# Nanobody mutations at a phenylalanine loop of HasA

A phenylalanine on a surface loop marked the site studied here on HasA, the heme-scavenging hemophore of Serratia marcescens.

Target sequence: MAFSVNYDSSFGGYSIHDYLGQWASTFGDVNHTNGNVTDANSGGFYGGSLSGSQYAISSTANQVTAFVAGGNLTYTLFNEPAHTLYGQLDSLSFGDGLSGGDTSPYSIQVPDVSFGGLNLSSLQAQGHDGVVHQVVYGLMSGDTGALETALNGILDDYGLSVNSTFDQVAAATAVGVQHADSPELLAA

Starting nanobody: QLQLVESGGGLVQAGGSLRLSCTASGSTYDMGWFRQGPGKEREFVAVIFAVGGKTYYVDSVKGRFTISRDNAKNTLYLQMNSLKSEDTAVYYCAANISRESTRSYWGKGTRVTVSS

Co-folded model of the target and the binder:
């Protein structure tokens, strides 16, 4: 449950903010613009029709750029508050090529970045104001703002932010994972 | 106010087919079918999303039911094949006018009875 980041080494010098902006620009907007994206849509839940341990989707703009949200998630559909995604959000993975989702969990074929240990939760009654809804729906709309706010809340405990690089974040969080002090990370 | 009117329900023998329709009084965004069997809570059956026409089904109807829509007629369909007694229910049409709205509109339902 501890916060973690995993990333392809090519992104080590990127800030989280810059990577997410680049991803969102490529992903585009699924179902939330004035009809300017392509029709194609792939994804959904793993583990149920409107709920499951994962929710995933590929870009309608290019059908390759994708994310996978992991946890325990439920979508209200037409039950009010309608079209609300809520529950527990533990992980987000970003990259290209969405596979699985039927008999096996979703995975990203060419992974860029993943965040684990997010520990975000929303209640159904919070509707569209819930943090889980805002993070996931934001990503679907090409808006990373709610995710960046949540990440800043987590990263503040390490003296970091979404303006920190993936290398900086990985170095800071690795100290907590190993249960031992690392003087190199603390600049002895 | 959006109004939804279902039709096409009736009595059918197991293994038979029915086609349900739902006509909306105005433009809709996402549309879906729900059902409520005797002594049961209303359950999701199928949805068709406005963008891309993506469809989802509850597992118990996959391969037997097909949801479709005709936007020119503001009409939603549910083709139900290979009907089973557990498909007996009142079938409800649902719709919204925007993904951002928390409000949904529901029809009054059409009854489907599957006899053995």
């Amino acid at each position: 449950m501890a916060f973690s980041v995993n990333y392809d080494s090519s992104f080590g010098g990127y800030s989280i903010h810059d990577y997410l902006g680049q991803w969102a620009s490529t992903f585009g907007d699924v179902n939330h613009t004035n009809g300017n994206v392509t029709d194609a849509n792939s994804g959904g839940f793993y583990g149920g029709s409107l709920s499951g341990s994962q929710y995933a989707i590929s870009s309608t703009a290019n059908q390759v750029t994708a994310f996978v949200a992991g946890g325990n998630l439920t979508y209200t559909l037409f039950n009010e508050p309608a079209h609300t995604l809520y529950g527990q959000l533990d992980s987000l993975s970003f990259g290209d090529g969405l596979s699985g989702g039927d008999t096996s969990p979703y995975s990203i074929q060419v992974p860029d970045v993943s965040f684990g240990g997010l520990n975000l939760s929303s209640l159904q009654a919070q509707g569209h104001d819930g943090v889980v809804h805002q993070v996931v729906y934001g990503l679907m709309s090409g808006d990373t703002g709610a995710l960046e706010t949540a990440l800043n809340g987590i990263l503040d405990d390490y003296g970091l932010s979404v303006n920190s690089t993936f290398d900086q974040v990985a170095a800071a969080t690795a100290v907590g994972v190993q249960h031992a002090d690392s003087p190199e990370l603390l600049a002895a | 106010q959006l109004q939804l009117v279902e039709s096409g329900g009736g009595l059918v023998q197991a293994g038979g087919s029915l086609r349900l329709s739902c006509t909306a009084s105005g433009s809709t965004y996402d549309m879906g079918w729900f059902r409520q069997g005797p002594g049961k809570e209303r359950e999701f059956v199928a949805v068709i999303f406005a963008v891309g026409g993506k469809t989802y089904y509850v597992d118990s109807v996959k391969g037997r039911f097909t949801i479709s829509r005709d936007n020119a007629k503001n009409t939603l369909y549910l083709q139900m094949n290979s009907l089973k007694s557990e498909d007996t229910a009142v079938y409800y049409c649902a719709a919204n006018i925007s993904r951002e709205s928390t409000r949904s509109y529901w029809g009054k339902g059409t009854r489907v009875t599957v006899s053995s």

All structures and binding outcomes were computational predictions, and none was measured. Numbering ran sequentially along each chain, not by antibody convention.

Initially, this phenylalanine, target F78, lay against binder D30, F34, V47, A94, N96, S104 and W106. The nanobody's third complementarity-determining region (CDR3) also reached target E80 through H83, and H128. Each mutant was made from and compared with the incumbent, the best design so far.

## 1. Positions 30 and 94

The first mutant combined D to Q at position 30, in CDR1, with A to M at position 94, at the base of CDR3. Both original residues touched target F78, and D30 also met target H83. A large predicted loss followed, and the starting design stayed. No reliable pose emerged, although methionine may have crowded the space for F78.

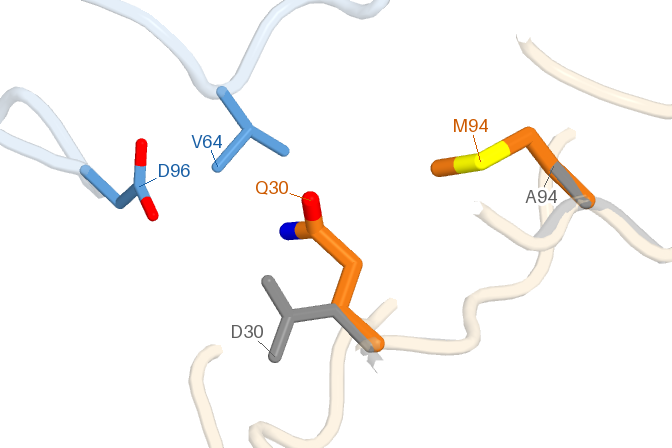
D to Q at position 30 and A to M at position 94, with the old binder overlaid on the new pose (old side chains gray, new orange, target V64 and D96 blue). Here and below, any dashes link polar atoms that lie close in one sampled model; the discussion ignores those that don't recur across predictions.

## 2. Positions 51 and 52

CDR2 received V to H at position 51 and G to R at position 52. The valine had grazed target D39, while the glycine had no steady partner. Predicted affinity was essentially unchanged, and neither mutation was kept. H51 hydrogen-bonded to target T38 and D39, and R52 formed a salt bridge with D39. Contacts lost elsewhere, with target L77, H83 and H128, may have offset these additions.

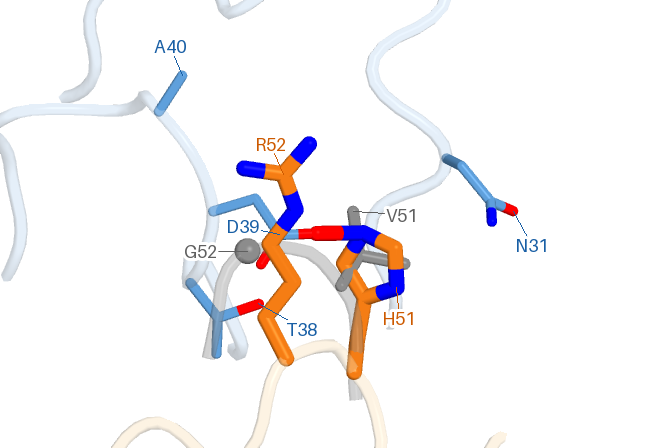
V to H at position 51 and G to R at position 52, with target T38 and D39.

## 3. Positions 100 and 102

In CDR3, E to D at position 100 accompanied T to E at position 102. The E100 backbone had hydrogen-bonded to target H128, while T102 touched target P81 and H128 and paired backbones with A82. Predicted affinity increased, making this mutant the incumbent. Those contacts persisted, and new hydrogen bonds joined D100 to target Y137 and E102 to the H128 backbone. One or both carboxylates probably now had a suitable reach.

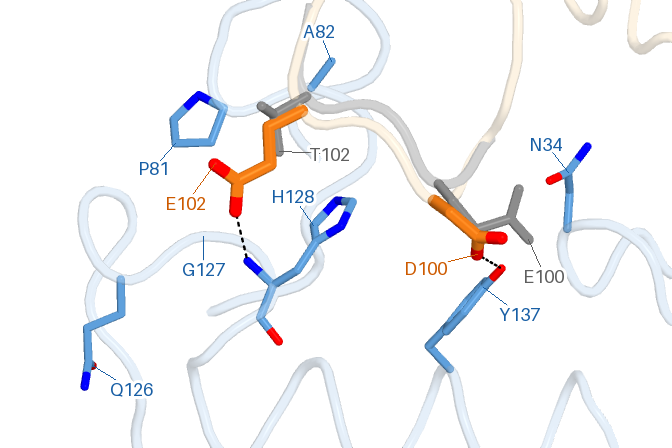
E to D at position 100 and T to E at position 102, with target P81, A82, H128 and Y137.

## 4. Positions 51, 96, 99 and 104

This mutant carried V to I at position 51, N to E at position 96, R to L at position 99 and S to T at position 104. In the incumbent, V51 touched target T38, N96 met target F78 and hydrogen-bonded to H83, R99 skimmed target H83, Y137 and their surroundings, and S104 hydrogen-bonded to target F78 and E80.

The result was a predicted gain, and all four mutations were carried forward. In a shifted pose, E96 hydrogen-bonded to both H83 and the F78 backbone, L99 rested against H83 and Y137, and binder R103 formed a salt bridge with target E80. T104 lost the bond to F78, I51 had no steady contact, and some packing elsewhere disappeared. Leucine plausibly suited the two rings better than flexible, charged arginine, but no mutation's contribution was isolated.

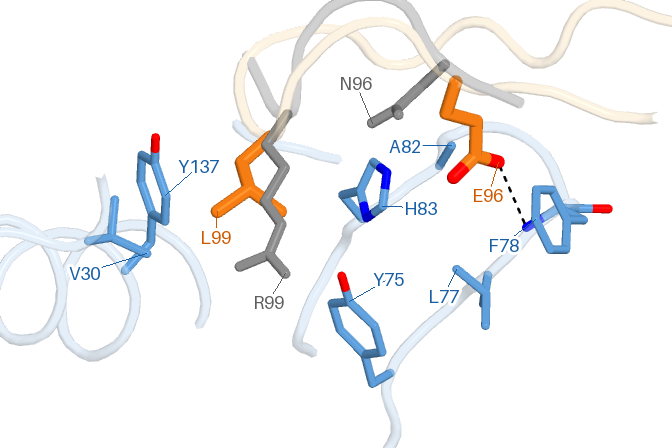
N to E at position 96 and R to L at position 99, with target F78, H83 and Y137.

## 5. Positions 54 and 99

K to S at position 54, in CDR2, came with L to S at position 99. The lysine had brushed target D39, and the leucine lay against target H83 and Y137. Predicted affinity decreased, so the incumbent stood. S54 hydrogen-bonded to target N34 and S99 to Y137, but these bonds apparently did not replace leucine's nonpolar packing.

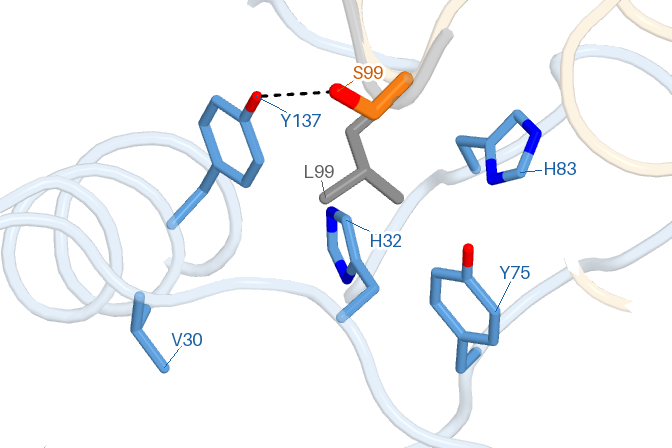
L to S at position 99, with target Y75, H83 and Y137.

## 6. Positions 95 and 102

A to F at position 95 was paired with E to H at position 102. A95 had scarcely reached target F78, whereas E102 engaged target P81, A82 and H128. The predicted loss was large, and both were discarded. Without a dependable pose, bulk at the CDR3 base and removal of the carboxylate both remained possible causes.

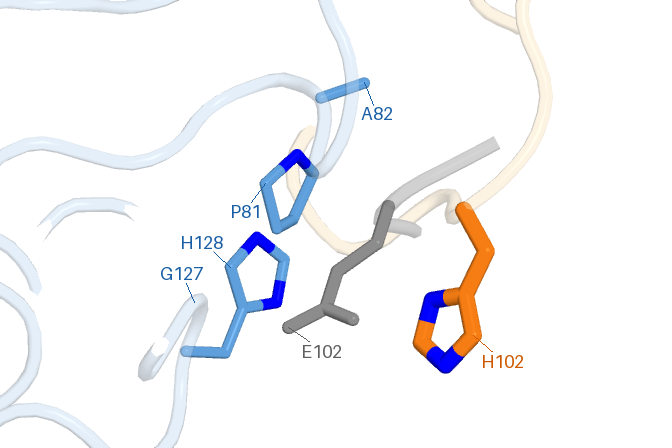
E to H at position 102, with target P81, A82 and H128.

## 7. Positions 49, 51, 96 and 99

The mutations were F to M at position 49, I to V at position 51, E to L at position 96 and L to I at position 99. F49 had touched target L77, I51 lacked a steady partner, E96 bonded to target F78 and H83, and L99 met target H83 and Y137.

A predicted loss left the incumbent in place. L96 kept its packing but neither hydrogen bond, M49 only grazed L77, and the binder's R103 salt bridge vanished. Since I99 still touched both rings, these other changes seemed likelier causes.

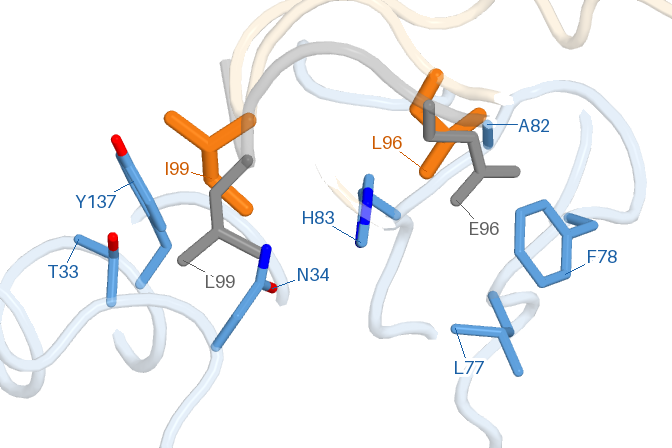
E to L at position 96 and L to I at position 99, with target F78, H83 and Y137.

## 8. Positions 49 and 94

F to W at position 49 and A to L at position 94 replaced residues touching target L77 and F78, respectively. Predicted affinity fell, and the pair was dropped. Both larger side chains retained their partners, so the contacts did not explain the decrease.

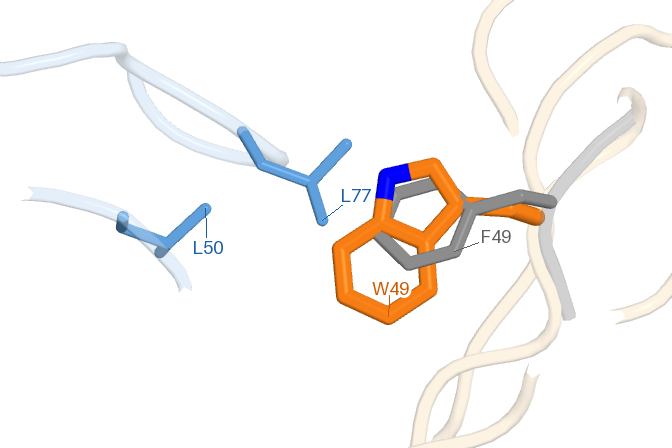
F to W at position 49, with target L50 and L77.

## 9. Positions 100 and 102

D to G at position 100 and E to D at position 102 altered the side chains bonded to target Y137 and the H128 backbone, respectively. Predicted affinity decreased sharply, and the incumbent remained. The mutant could not be placed reliably. Glycine may have loosened CDR3, or the shorter aspartate may have fallen short of H128.

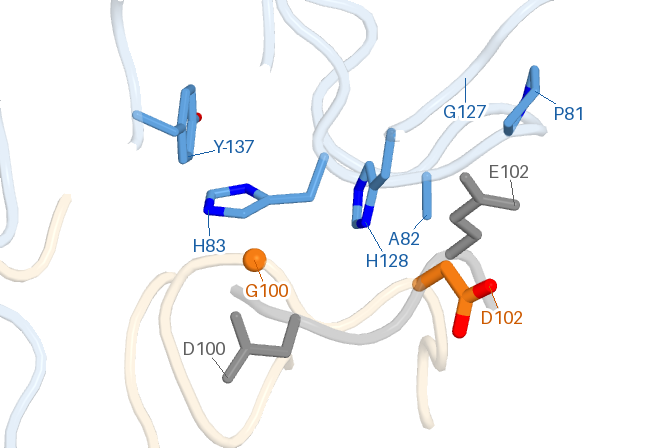
D to G at position 100 and E to D at position 102, with target A82, H128 and Y137.

## 10. Positions 96, 98, 99 and 102

CDR3 received E to Q at position 96, S to Y at position 98, L to W at position 99 and E to S at position 102. S98 had only brushed target H83, while the others together engaged target F78, P81, A82, H83, H128 and Y137. The mutant was set aside with a large predicted loss. Its pose was uncertain, but two added rings and two removed carboxylates could have disrupted the loop's fit.

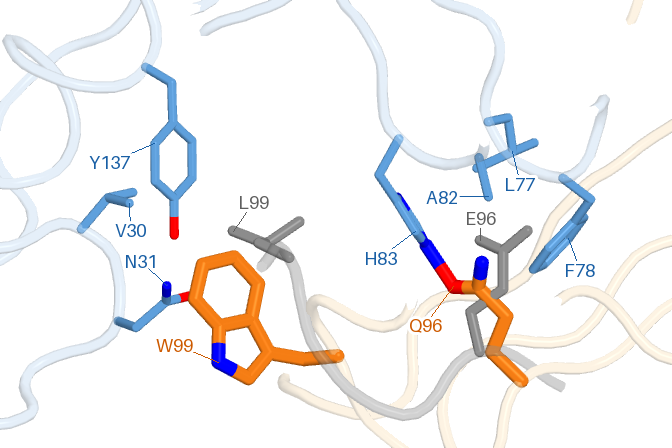
E to Q at position 96 and L to W at position 99, with target F78, H83 and Y137.

## 11. Positions 54 and 96

K to N at position 54 joined E to T at position 96. K54 had grazed target D39, and E96 bonded to target F78 and H83. Predicted affinity held about level, and the incumbent was retained. N54 stayed peripheral, while T96 kept the H83 bond and F78 packing but not the F78 backbone bond. Binder D30, V47 and Y56 gained contacts as F49, D100 and R103 lost them, perhaps an even trade. A charge at position 96 thus appeared dispensable.

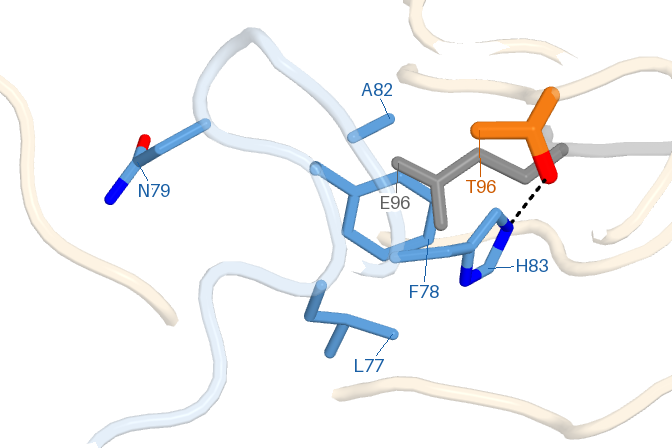
E to T at position 96, with target F78, A82 and H83.

## 12. Positions 99 and 103

L to P at position 99 was combined with R to E at position 103. L99 had contacted target H83 and Y137, and R103 paired with target E80. A steep predicted loss ruled out this mutant. No trustworthy pose was obtained, but proline could have distorted CDR3, and glutamate could have repelled E80.

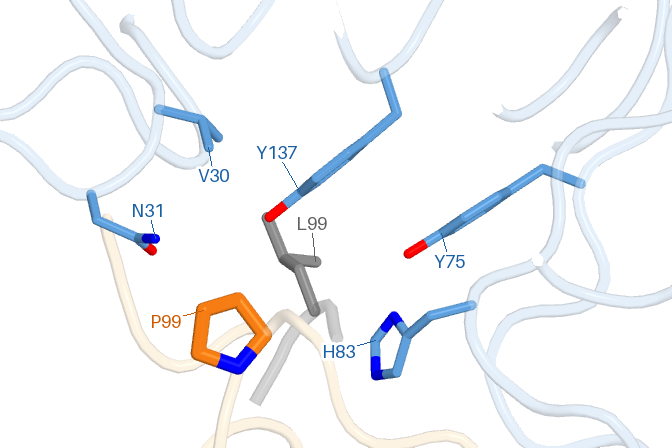
L to P at position 99, with target Y75, H83 and Y137.

## 13. Positions 31 and 99

M to F at position 31, beside CDR1, accompanied L to Q at position 99. M31 had marginal contact with target F78, while L99 leaned on target H83 and Y137. Predicted affinity decreased, and neither was adopted. F31 remained marginal, and Q99 only skimmed the target, again suggesting that leucine's packing mattered.

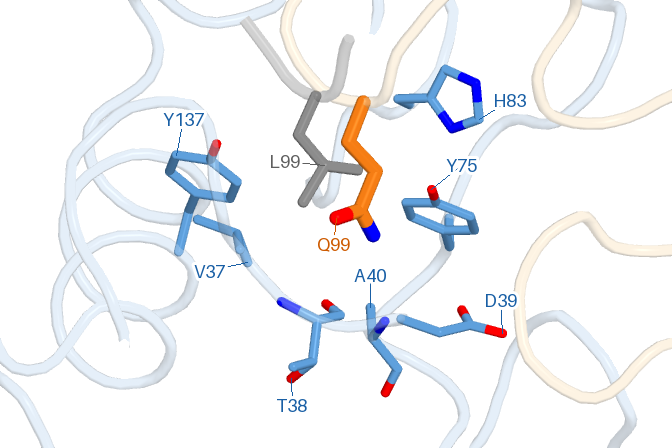
L to Q at position 99, with target D39, Y75, H83 and Y137.

## 14. Positions 54, 96, 100 and 101

This mutant combined K to H at position 54, E to F at position 96, D to L at position 100 and S to Y at position 101. K54 and S101 had made only glancing contacts, whereas E96 hydrogen-bonded to target F78 and H83, and D100 to target H128 and Y137. The incumbent stayed after a large predicted loss. The pose was unresolved, possibly because bulky nonpolar groups had replaced hydrogen-bond acceptors.

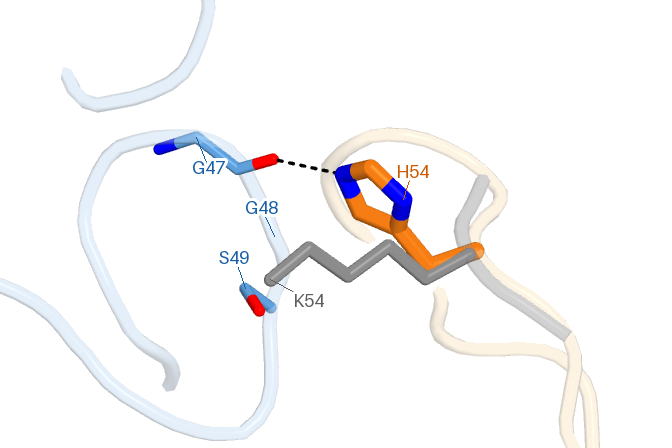
K to H at position 54, with target G47, G48 and S49 and the old binder overlaid on the new pose.

## 15. Positions 51, 94, 95 and 96

I to T at position 51 came with A to V at position 94, A to W at position 95 and E to Q at position 96. I51 had no regular partner, while the other three met target F78, A95 only faintly. Predicted affinity dropped greatly, and the set was rejected. No credible pose was available. Position 95 had received a large ring here and in mutant 6, suggesting crowding without establishing it.

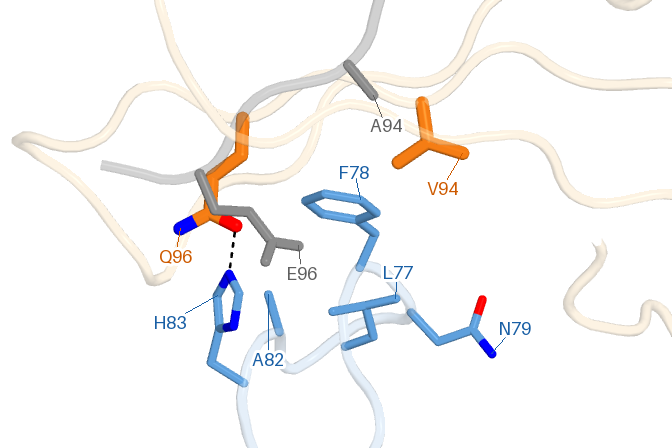
A to V at position 94 and E to Q at position 96, with target L77, F78 and H83.

## 16. Positions 54 and 94

K to R at position 54 was paired with A to V at position 94. K54 had brushed target D39, and A94 lay against target F78. With a predicted gain, this mutant became the incumbent. R54 made no steady contact, V94 still touched F78, and packing appeared between binder D30 and F78 and between binder T104 and target E80. Valine may have fitted around F78 more snugly than alanine or the longer leucine and methionine, although its effect was not separated from arginine's.

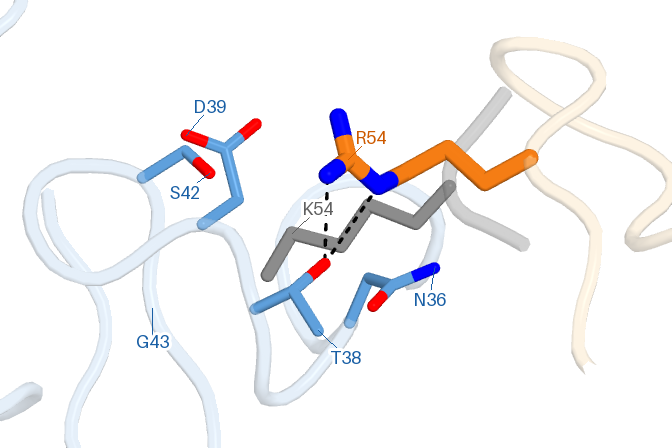
K to R at position 54, with target N36, T38 and D39.

## What the predictions favored

Mutant 16 was the best design overall, with a large predicted gain over the start and a moderately confident modelled interface.

Final sequence: QLQLVESGGGLVQAGGSLRLSCTASGSTYDMGWFRQGPGKEREFVAVIFAIGGRTYYVDSVKGRFTISRDNAKNTLYLQMNSLKSEDTAVYYCVAEISLDSERTYWGKGTRVTVSS

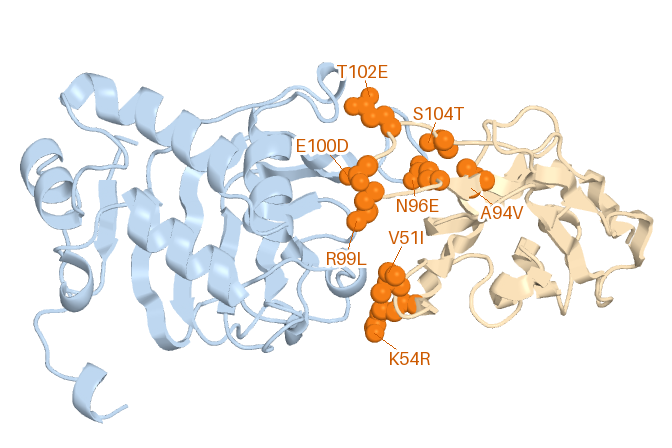
The final complex, with the target pale blue, the binder pale orange and side chains differing from the start as orange spheres.

The predictions favored a largely nonpolar cradle for target F78, including binder F34, V47, V94 and T104, with D30 alongside and F49 against target L77. At binder position 96, they favored a polar side chain able to hydrogen-bond to target H83, with glutamate retained and threonine tolerated. At position 99, they favored leucine against target H83 and Y137. Further along CDR3, the preferred polar pairs were binder D100 with target Y137, binder E102 with the backbones of target A82 and H128, and binder R103 with target E80.

The predictions argued against long side chains at binder position 94, aromatic rings at 95, nonpolar residues at 96, replacing L99, D100 or E102, and reversing the charge at 103. Extra CDR2 hydrogen bonds came with no predicted gain. Because every mutant carried several mutations, each single-position preference remained an inference.